A binder for the histidine phosphotransfer (Hpt) domain protein of a Rhodopirellula maiorica signal transduction histidine kinase faces a mixed chemical problem. The site is largely helical and combines nonpolar side chains with acidic and basic ones, so a partner must cover the former without stranding the latter away from water. All structures and binding outcomes here are computed predictions, and none comes from an experiment.

The target sequence is: MQAEQAQQTQQACDEDATDATDSRAVYDEASNHQNAPESCDETQNDQLTAWIDWDKLYTTIGNNPPLIAELFKAFAEESETLIEQIDKAITDRDADLLKSSTHTLKGASMAIGATQLSECTLEIEKAAKSNQFDNVSPDHERLHQLLRNTLGETNEFLGNAAK

The starting design, an 80-residue minibinder, is: SIELSIELAIEAIKNQLKILKKYEKDLKEIIENAESPEEADEKLEELLEKIDDALIFFLSFVARLFDRIREELQEEEKKQ

Backbone model:
């Protein structure tokens, strides 16, 4: 059940054979990521396509529209609470609250394939871990923009699924 | 329907297991490749944070699916 079976299915991943990097877990995601960077026209796609990486989402949760709908509902409800906690933590300079709320939002964003939102949330989490509140405002404003856009896409999906 | 809600919960759990299986591979690599106990400890701590990231939203999500199942169970009892 080895490499030979995988070779049958194709070493396929010759391109990933540059392999040997330490980001192997990332590489499993990066195979899916590499599909996402194929849309490296991210700026071009920002207005036409996805704040949600649907290929990554399907890899994670499968092609199950009712389950995706429940996941998006959960995300919308959780993210509403989380963004309020993030706002309050930044205002109060509460590093523990900021760490926990950004940690949770990062995980939720990853679960729905919201890669840009997850990356922005990670930057704020890093600031919280290093107690650097003076430089967080640009990422904080961007977080709100990314969340609004991501929720727009999830709500559009939910509206179509509700017919 | 309660049957659909149960199936969605099962599918969510199955998908999470696939994600956690990737971390099994990471664990094996840390054990095999770390050059010192201190390096292994640092990488294990990083892995634990990744696992925590993956689980924290999942637990909340499954809890919501379970609440839906409970509500549907009570609705079924009332129809009798």
């Amino acid at each position: 059940m080895q490499a030979e079976q995988a070779q049958q299915t194709q070493q396929a991943c010759d391109e990933d054979a540059t392999d040997a990097t330490d980001s192997r877990a990332v590489y499993d995601e990066a195979s899916n990521h590499q599909n996402a960077p194929e849309s490296c026209d991210e700026t071009q796609n920002d207005q036409l396509t996805a704040w949600i990486d649907w290929d990554k989402l399907y890899t994670t949760i499968g092609n199950n529209p009712p389950l995706i709908a429940e996941l998006f509902k959960a995300f919308a409800e959780e993210s509403e609470t989380l963004i309020e906690q993030i706002d309050k933590a930044i205002t109060d300079r509460d590093a523990d609250l900021l760490k926990s709320s950004t940690h949770t939002l990062k995980g939720a964003s990853m679960a729905i394939g919201a890669t840009q939102l997850s990356e922005c949330t990670l930057e704020i989490e890093k600031a919280a871990k290093s107690n650097q509140f003076d430089n967080v405002s640009p990422d904080h404003e961007r977080l709100h923009q990314l969340l609004r856009n991501t929720l727009g896409e999830t709500n559009e999906f939910l509206g179509n699924a509700a017919k | 329907s309660i049957e659909l809600s149960i199936e969605l919960a099962i599918e969510a759990i199955k998908n999470q297991l696939k994600i956690l299986k990737k971390y099994e591979k990471d664990l094996k690599e840390i054990i095999e490749n770390a050059e010192s106990p201190e390096e292994a400890d640092e990488k294990l701590e990083e892995l634990l944070e990744k696992i925590d990231d993956a689980l924290i939203f999942f637990l909340s999500f499954v809890a919501r699916l379970f609440d839906r199942i409970r509500e549907e169970l009570q609705e079924e009892e009332k129809k009798q």

The binder's first helix lies against target T60, I61, P66 and L67. Its second helix sets F57 and F61 around target L71 and A74, with polar contacts on either side. This design is the initial running best, and each mutant is made from and compared with the running best of the moment.

The mutations L8Y and E49S are predicted to leave the binder holding the target less tightly. Binder L8 originally rests on target P66 and L67, while binder E49 forms a salt bridge with target K129. The mutant has no reliable pose, so crowding by tyrosine and loss of the charge pair both remain possible causes.

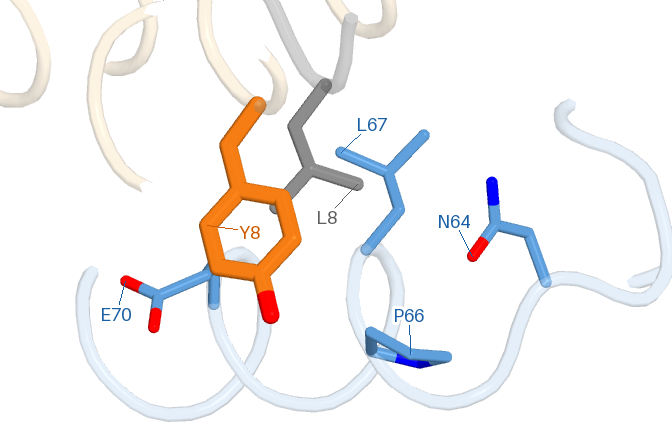
L8Y is shown near target N64, P66, L67 and E70, with the old side chain gray, the new one orange and target residues blue. In every panel, a dashed line is a polar contact in that particular model; the discussion ignores those that don't recur across predictions.

For D52N with R64V, the prediction is weaker affinity. Binder D52 donates no proton but hydrogen-bonds to target H103, and binder R64 pairs with target E77 and E78. Valine cannot replace those salt bridges, though the mutant's placement is uncertain and the amide at position 52 may also contribute.

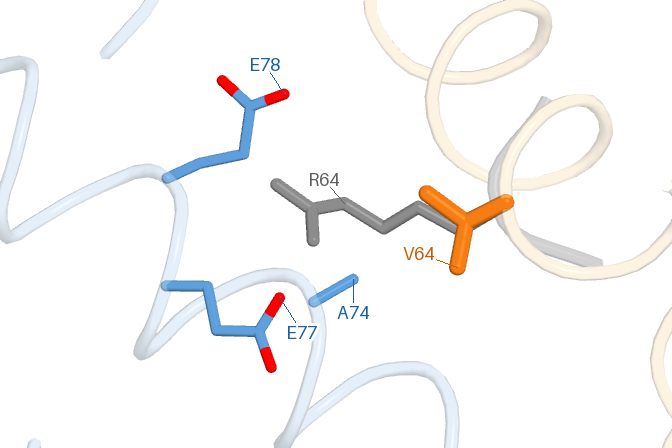
R64V is laid onto the earlier pose beside target A74, E77 and E78.

Computed binding for E29V is essentially unaltered. Neither side chain at this first-helix position makes steady contact with the target. The pose shifts, parting binder E11 from target L67 and breaking the hydrogen bond from binder D53 to target H103, which suggests that these contacts contribute little. The mutation is not kept.

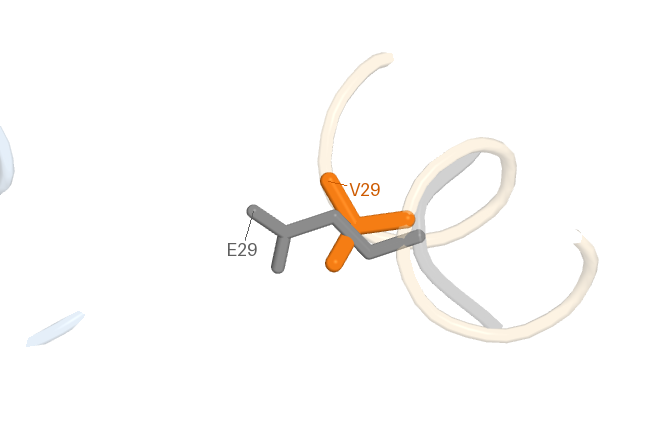
E29V is shown with the old binder laid onto the new pose and no target residue near enough to draw.

If E11I and F57Y are introduced, the running best is expected to remain the better binder. Binder E11 lies against target L67, and binder F57 nestles among target L71, A74, F75, E78, A108 and A111. A tyrosine hydroxyl may be costly to bury in such nonpolar surroundings, but no dependable pose emerges, and the effects of the two mutations cannot be separated.

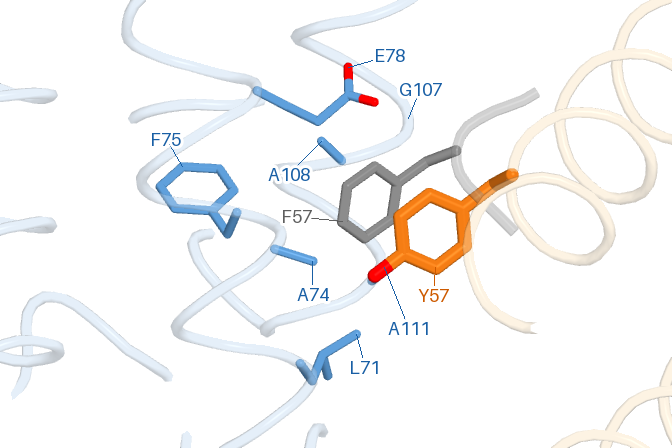
F57Y is laid onto the earlier pose among target L71, A74, F75, A108 and A111.

Together, N15F and F61Y strongly disfavor predicted binding. Binder N15 touches target T60 and I61 and hydrogen-bonds to the latter's backbone, while binder F61 covers target L67, E70, L71 and A74. The mutant cannot be placed with confidence. Both replacements are larger than the originals, so either might overfill its site.

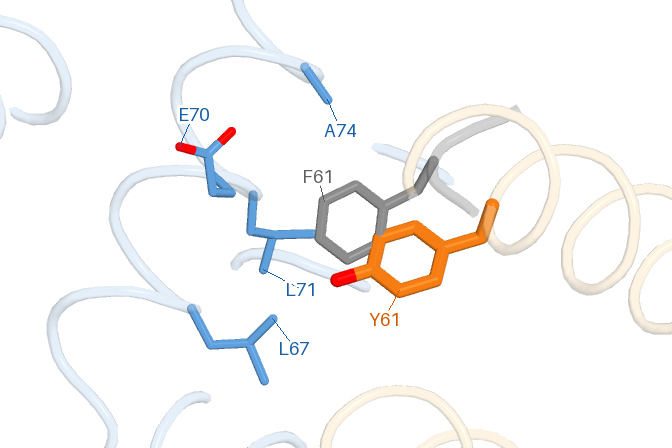
F61Y is laid onto the earlier pose against target L67, E70, L71 and A74.

In the D53F mutant, the modelled interaction is strongly disfavored. The binder's aspartate hydrogen-bonds to target H103 and pairs with target K106, and phenylalanine can reproduce neither interaction. With no trustworthy pose, this mutant alone cannot distinguish lost polar contacts from excess bulk.

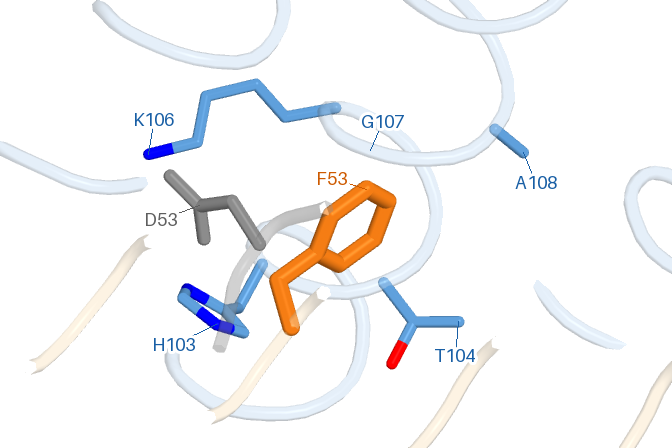
D53F is laid onto the earlier pose near target H103, T104, K106, G107 and A108.

N15L is predicted to leave the binder holding the target about as tightly. Leucine still lies against target T60 and I61 but gives up the backbone hydrogen bond. Elsewhere, binder K18 gains a hydrogen bond to the backbone of target T60, perhaps in compensation, and binder E11 leaves target L67. The asparagine thus seems replaceable, although it stays in the running best.

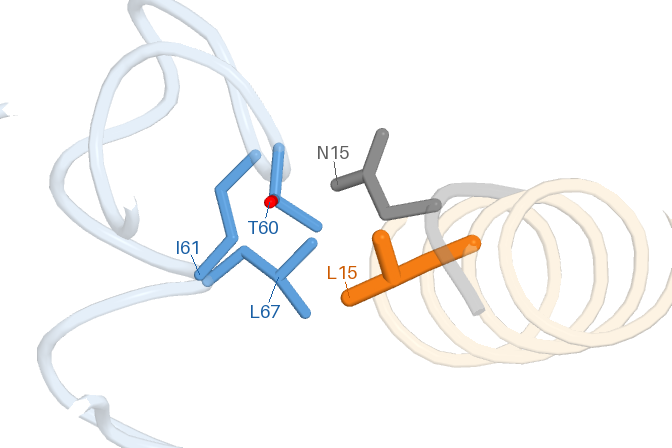
N15L is shown near target T60, I61 and L67, with the old binder laid onto the new pose.

For E11P with E29D, predicted affinity falls sharply. Binder E11 contacts target L67, whereas binder E29 has no steady partner, and the mutant yields no reliable complex. Proline lacks the backbone amide hydrogen that a helix needs, so disruption of the first helix is a plausible, though unisolated, cause.

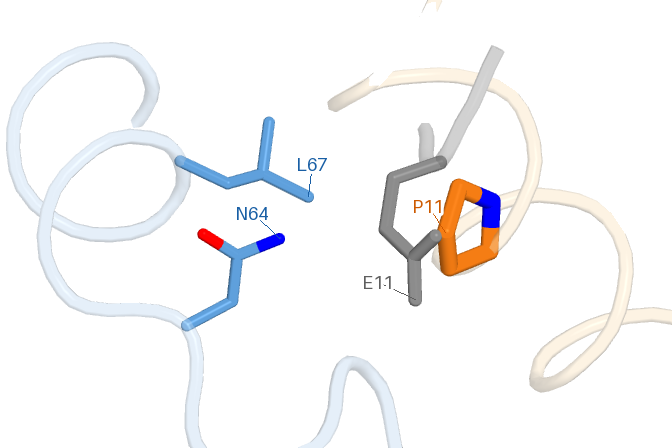
E11P is shown beside target N64 and L67.

Computed binding for N15H with F57V is far weaker. The mutations replace both the amide that bonds to the backbone of target I61 and the ring that reaches target L71, A108 and A111. Valine may be too short to fill the ring's space, but the new contacts are uncertain and histidine may share the responsibility.

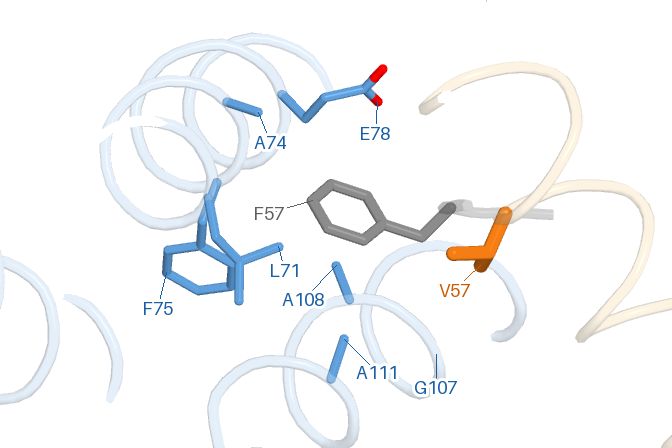
F57V is laid onto the earlier pose among target L71, A74, F75, A108 and A111.

If F57I is made alone, the running best is expected to remain by far the better binder. No convincing pose results, but here the loss traces to one position. Isoleucine is as nonpolar a choice as phenylalanine, so the surface around target L71 and A108 appears to need the size and flat shape of a ring. That reading fits the valine mutant, and the tyrosine mutant too if its hydroxyl is unwelcome.

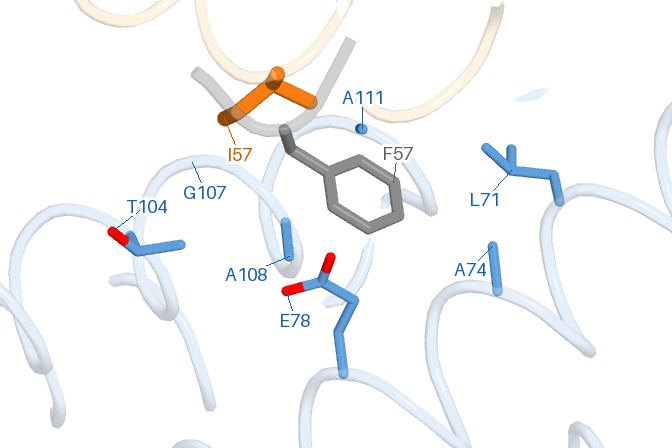
F57I is laid onto the earlier pose among target L71, A74, T104, A108 and A111.

In the D53A mutant, the modelled interaction is strongly favored. Alanine surrenders the salt bridge to target K106 but sits against target H103 and hydrogen-bonds to it through the backbone. Binder K50 gains contact with target M110, while binder E11, I56 and F57 lose touch with target L67, T104 and F75, respectively. A small side chain probably lets the helices settle together without the cost of stripping water from a carboxylate, which would also explain why bulky phenylalanine fares poorly. This mutant becomes the running best.

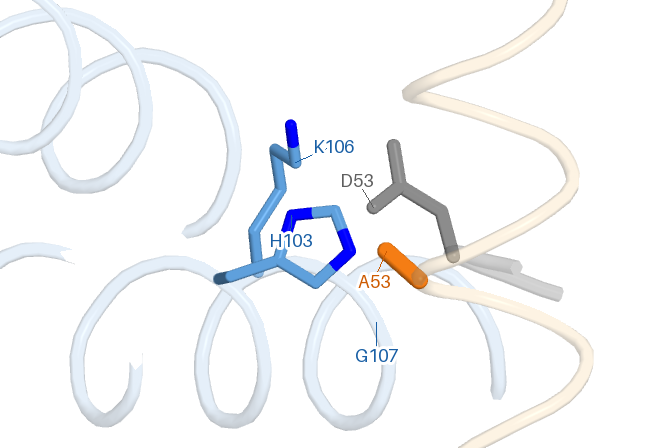
D53A is shown beside target H103, K106 and G107.

L8I and K22L are predicted to leave the binder holding the target more tightly. On the first helix, I8 retains contact with target P66 and L67 and adds target E70. Binder L22 only grazes target T60, where lysine had no steady contact. Broader packing may explain the gain, though neither mutation can claim it alone. Both are carried forward.

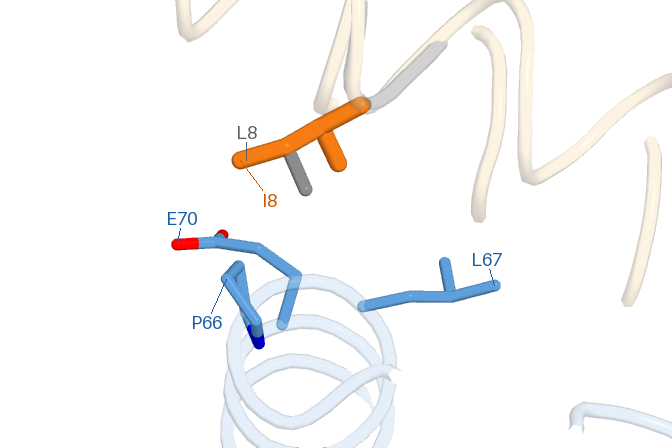
L8I is shown against target P66, L67 and E70, with the old binder laid onto the new pose.

For K50S with L65R, predicted affinity is much weaker. Binder S50 still touches target M110 and adds a hydrogen bond to target K106, while binder R65 adds a salt bridge to the existing contact with target E70. Binder N15 and L22 also gain contacts, but binder K18 and D52 lose their hydrogen bonds to target T60 and H103, respectively. These exchanges do not explain so large a decline, and the mutations are dropped.

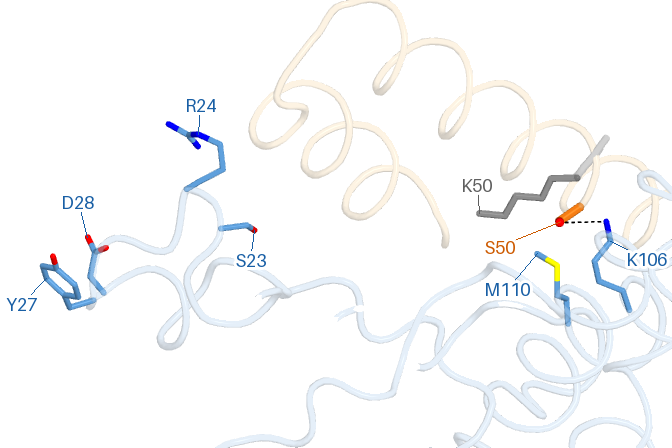
K50S is shown with target K106 and M110, along with target S23, R24, Y27 and D28.

Computed binding for E29L with R64E is far weaker. Binder R64 rests on target A74 and pairs with target E77, while binder E29 has no steady contact. Although the mutant's pose is unresolved, glutamate at position 64 would face target E77 and E78. Charge repulsion is a reasonable inference, but a contribution from E29L cannot be excluded.

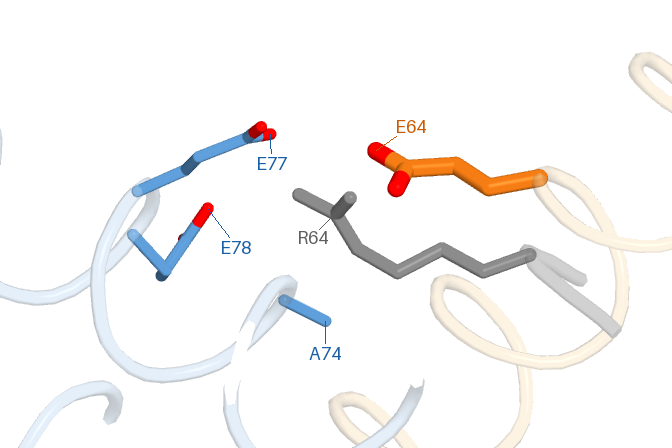
R64E is shown beside target A74, E77 and E78.

If E11D and R68K are introduced, the running best is expected to be outperformed. Binder E11 only brushes target N64 and L67, whereas the shorter D11 hydrogen-bonds to N64, which lies in a target loop. Binder K68 preserves the salt bridge to target E70 without arginine's close approach to the like charge of target K73. Either change could account for the gain, and both are kept.

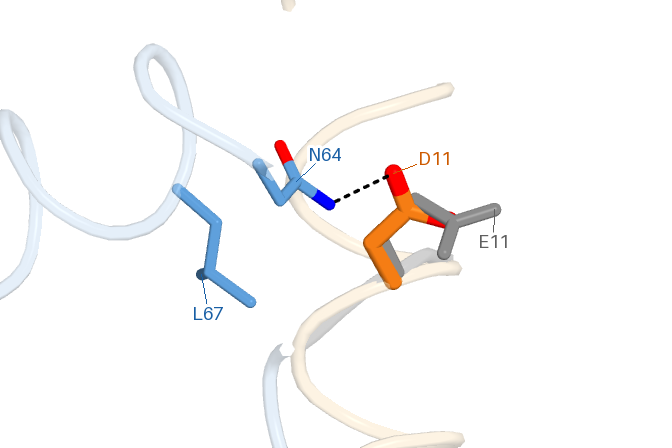
E11D is shown near target N64 and L67, with the old binder laid onto the new pose.

The best design overall carries L8I, E11D, K22L, D53A and R68K. It has a confidently modelled interface and is predicted to bind far better than the starting design.

Its sequence is: SIELSIEIAIDAIKNQLKILKLYEKDLKEIIENAESPEEADEKLEELLEKIDAALIFFLSFVARLFDKIREELQEEEKKQ

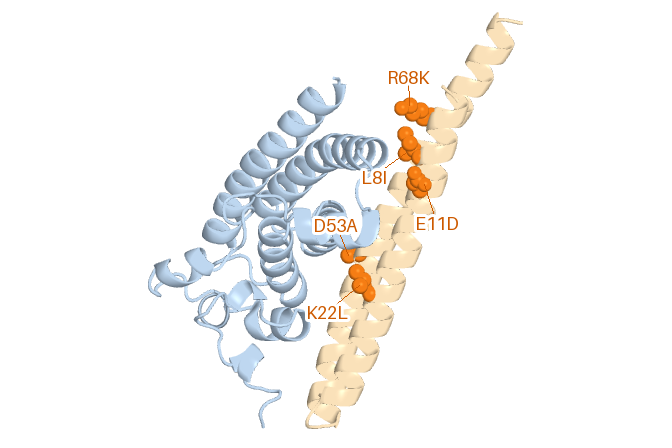
The final complex shows the target in pale blue and the binder in pale orange, with side chains that differ from the start as orange spheres.

The predictions favor a binder whose second helix carries a nonpolar core, with F57 against target L71, G107, A108 and A111, and F61 against target L67, L71 and A74. The clearest preferences, each supported by single mutations, are phenylalanine at binder position 57 and a small residue, alanine, at position 53 opposite target H103.

Around this core, paired mutations give less certain support to positive charges at binder positions 64 and 68, facing target E77 and E70, and to acidic residues at 49 and 52, facing target K129 and H103. On the first helix, the favored combination has isoleucine at 8 against target P66 and L67 and aspartate at 11 reaching target N64, while position 15 accepts asparagine or leucine.

The predictions argue against bulk at binder position 53 and a branched aliphatic residue at 57 and, more tentatively, against hydroxyls on the core rings, proline in the first helix and negative charge at 64. They also caution against valuing a salt bridge for its own sake, since predicted binding here can rise when one is lost and fall when one is gained.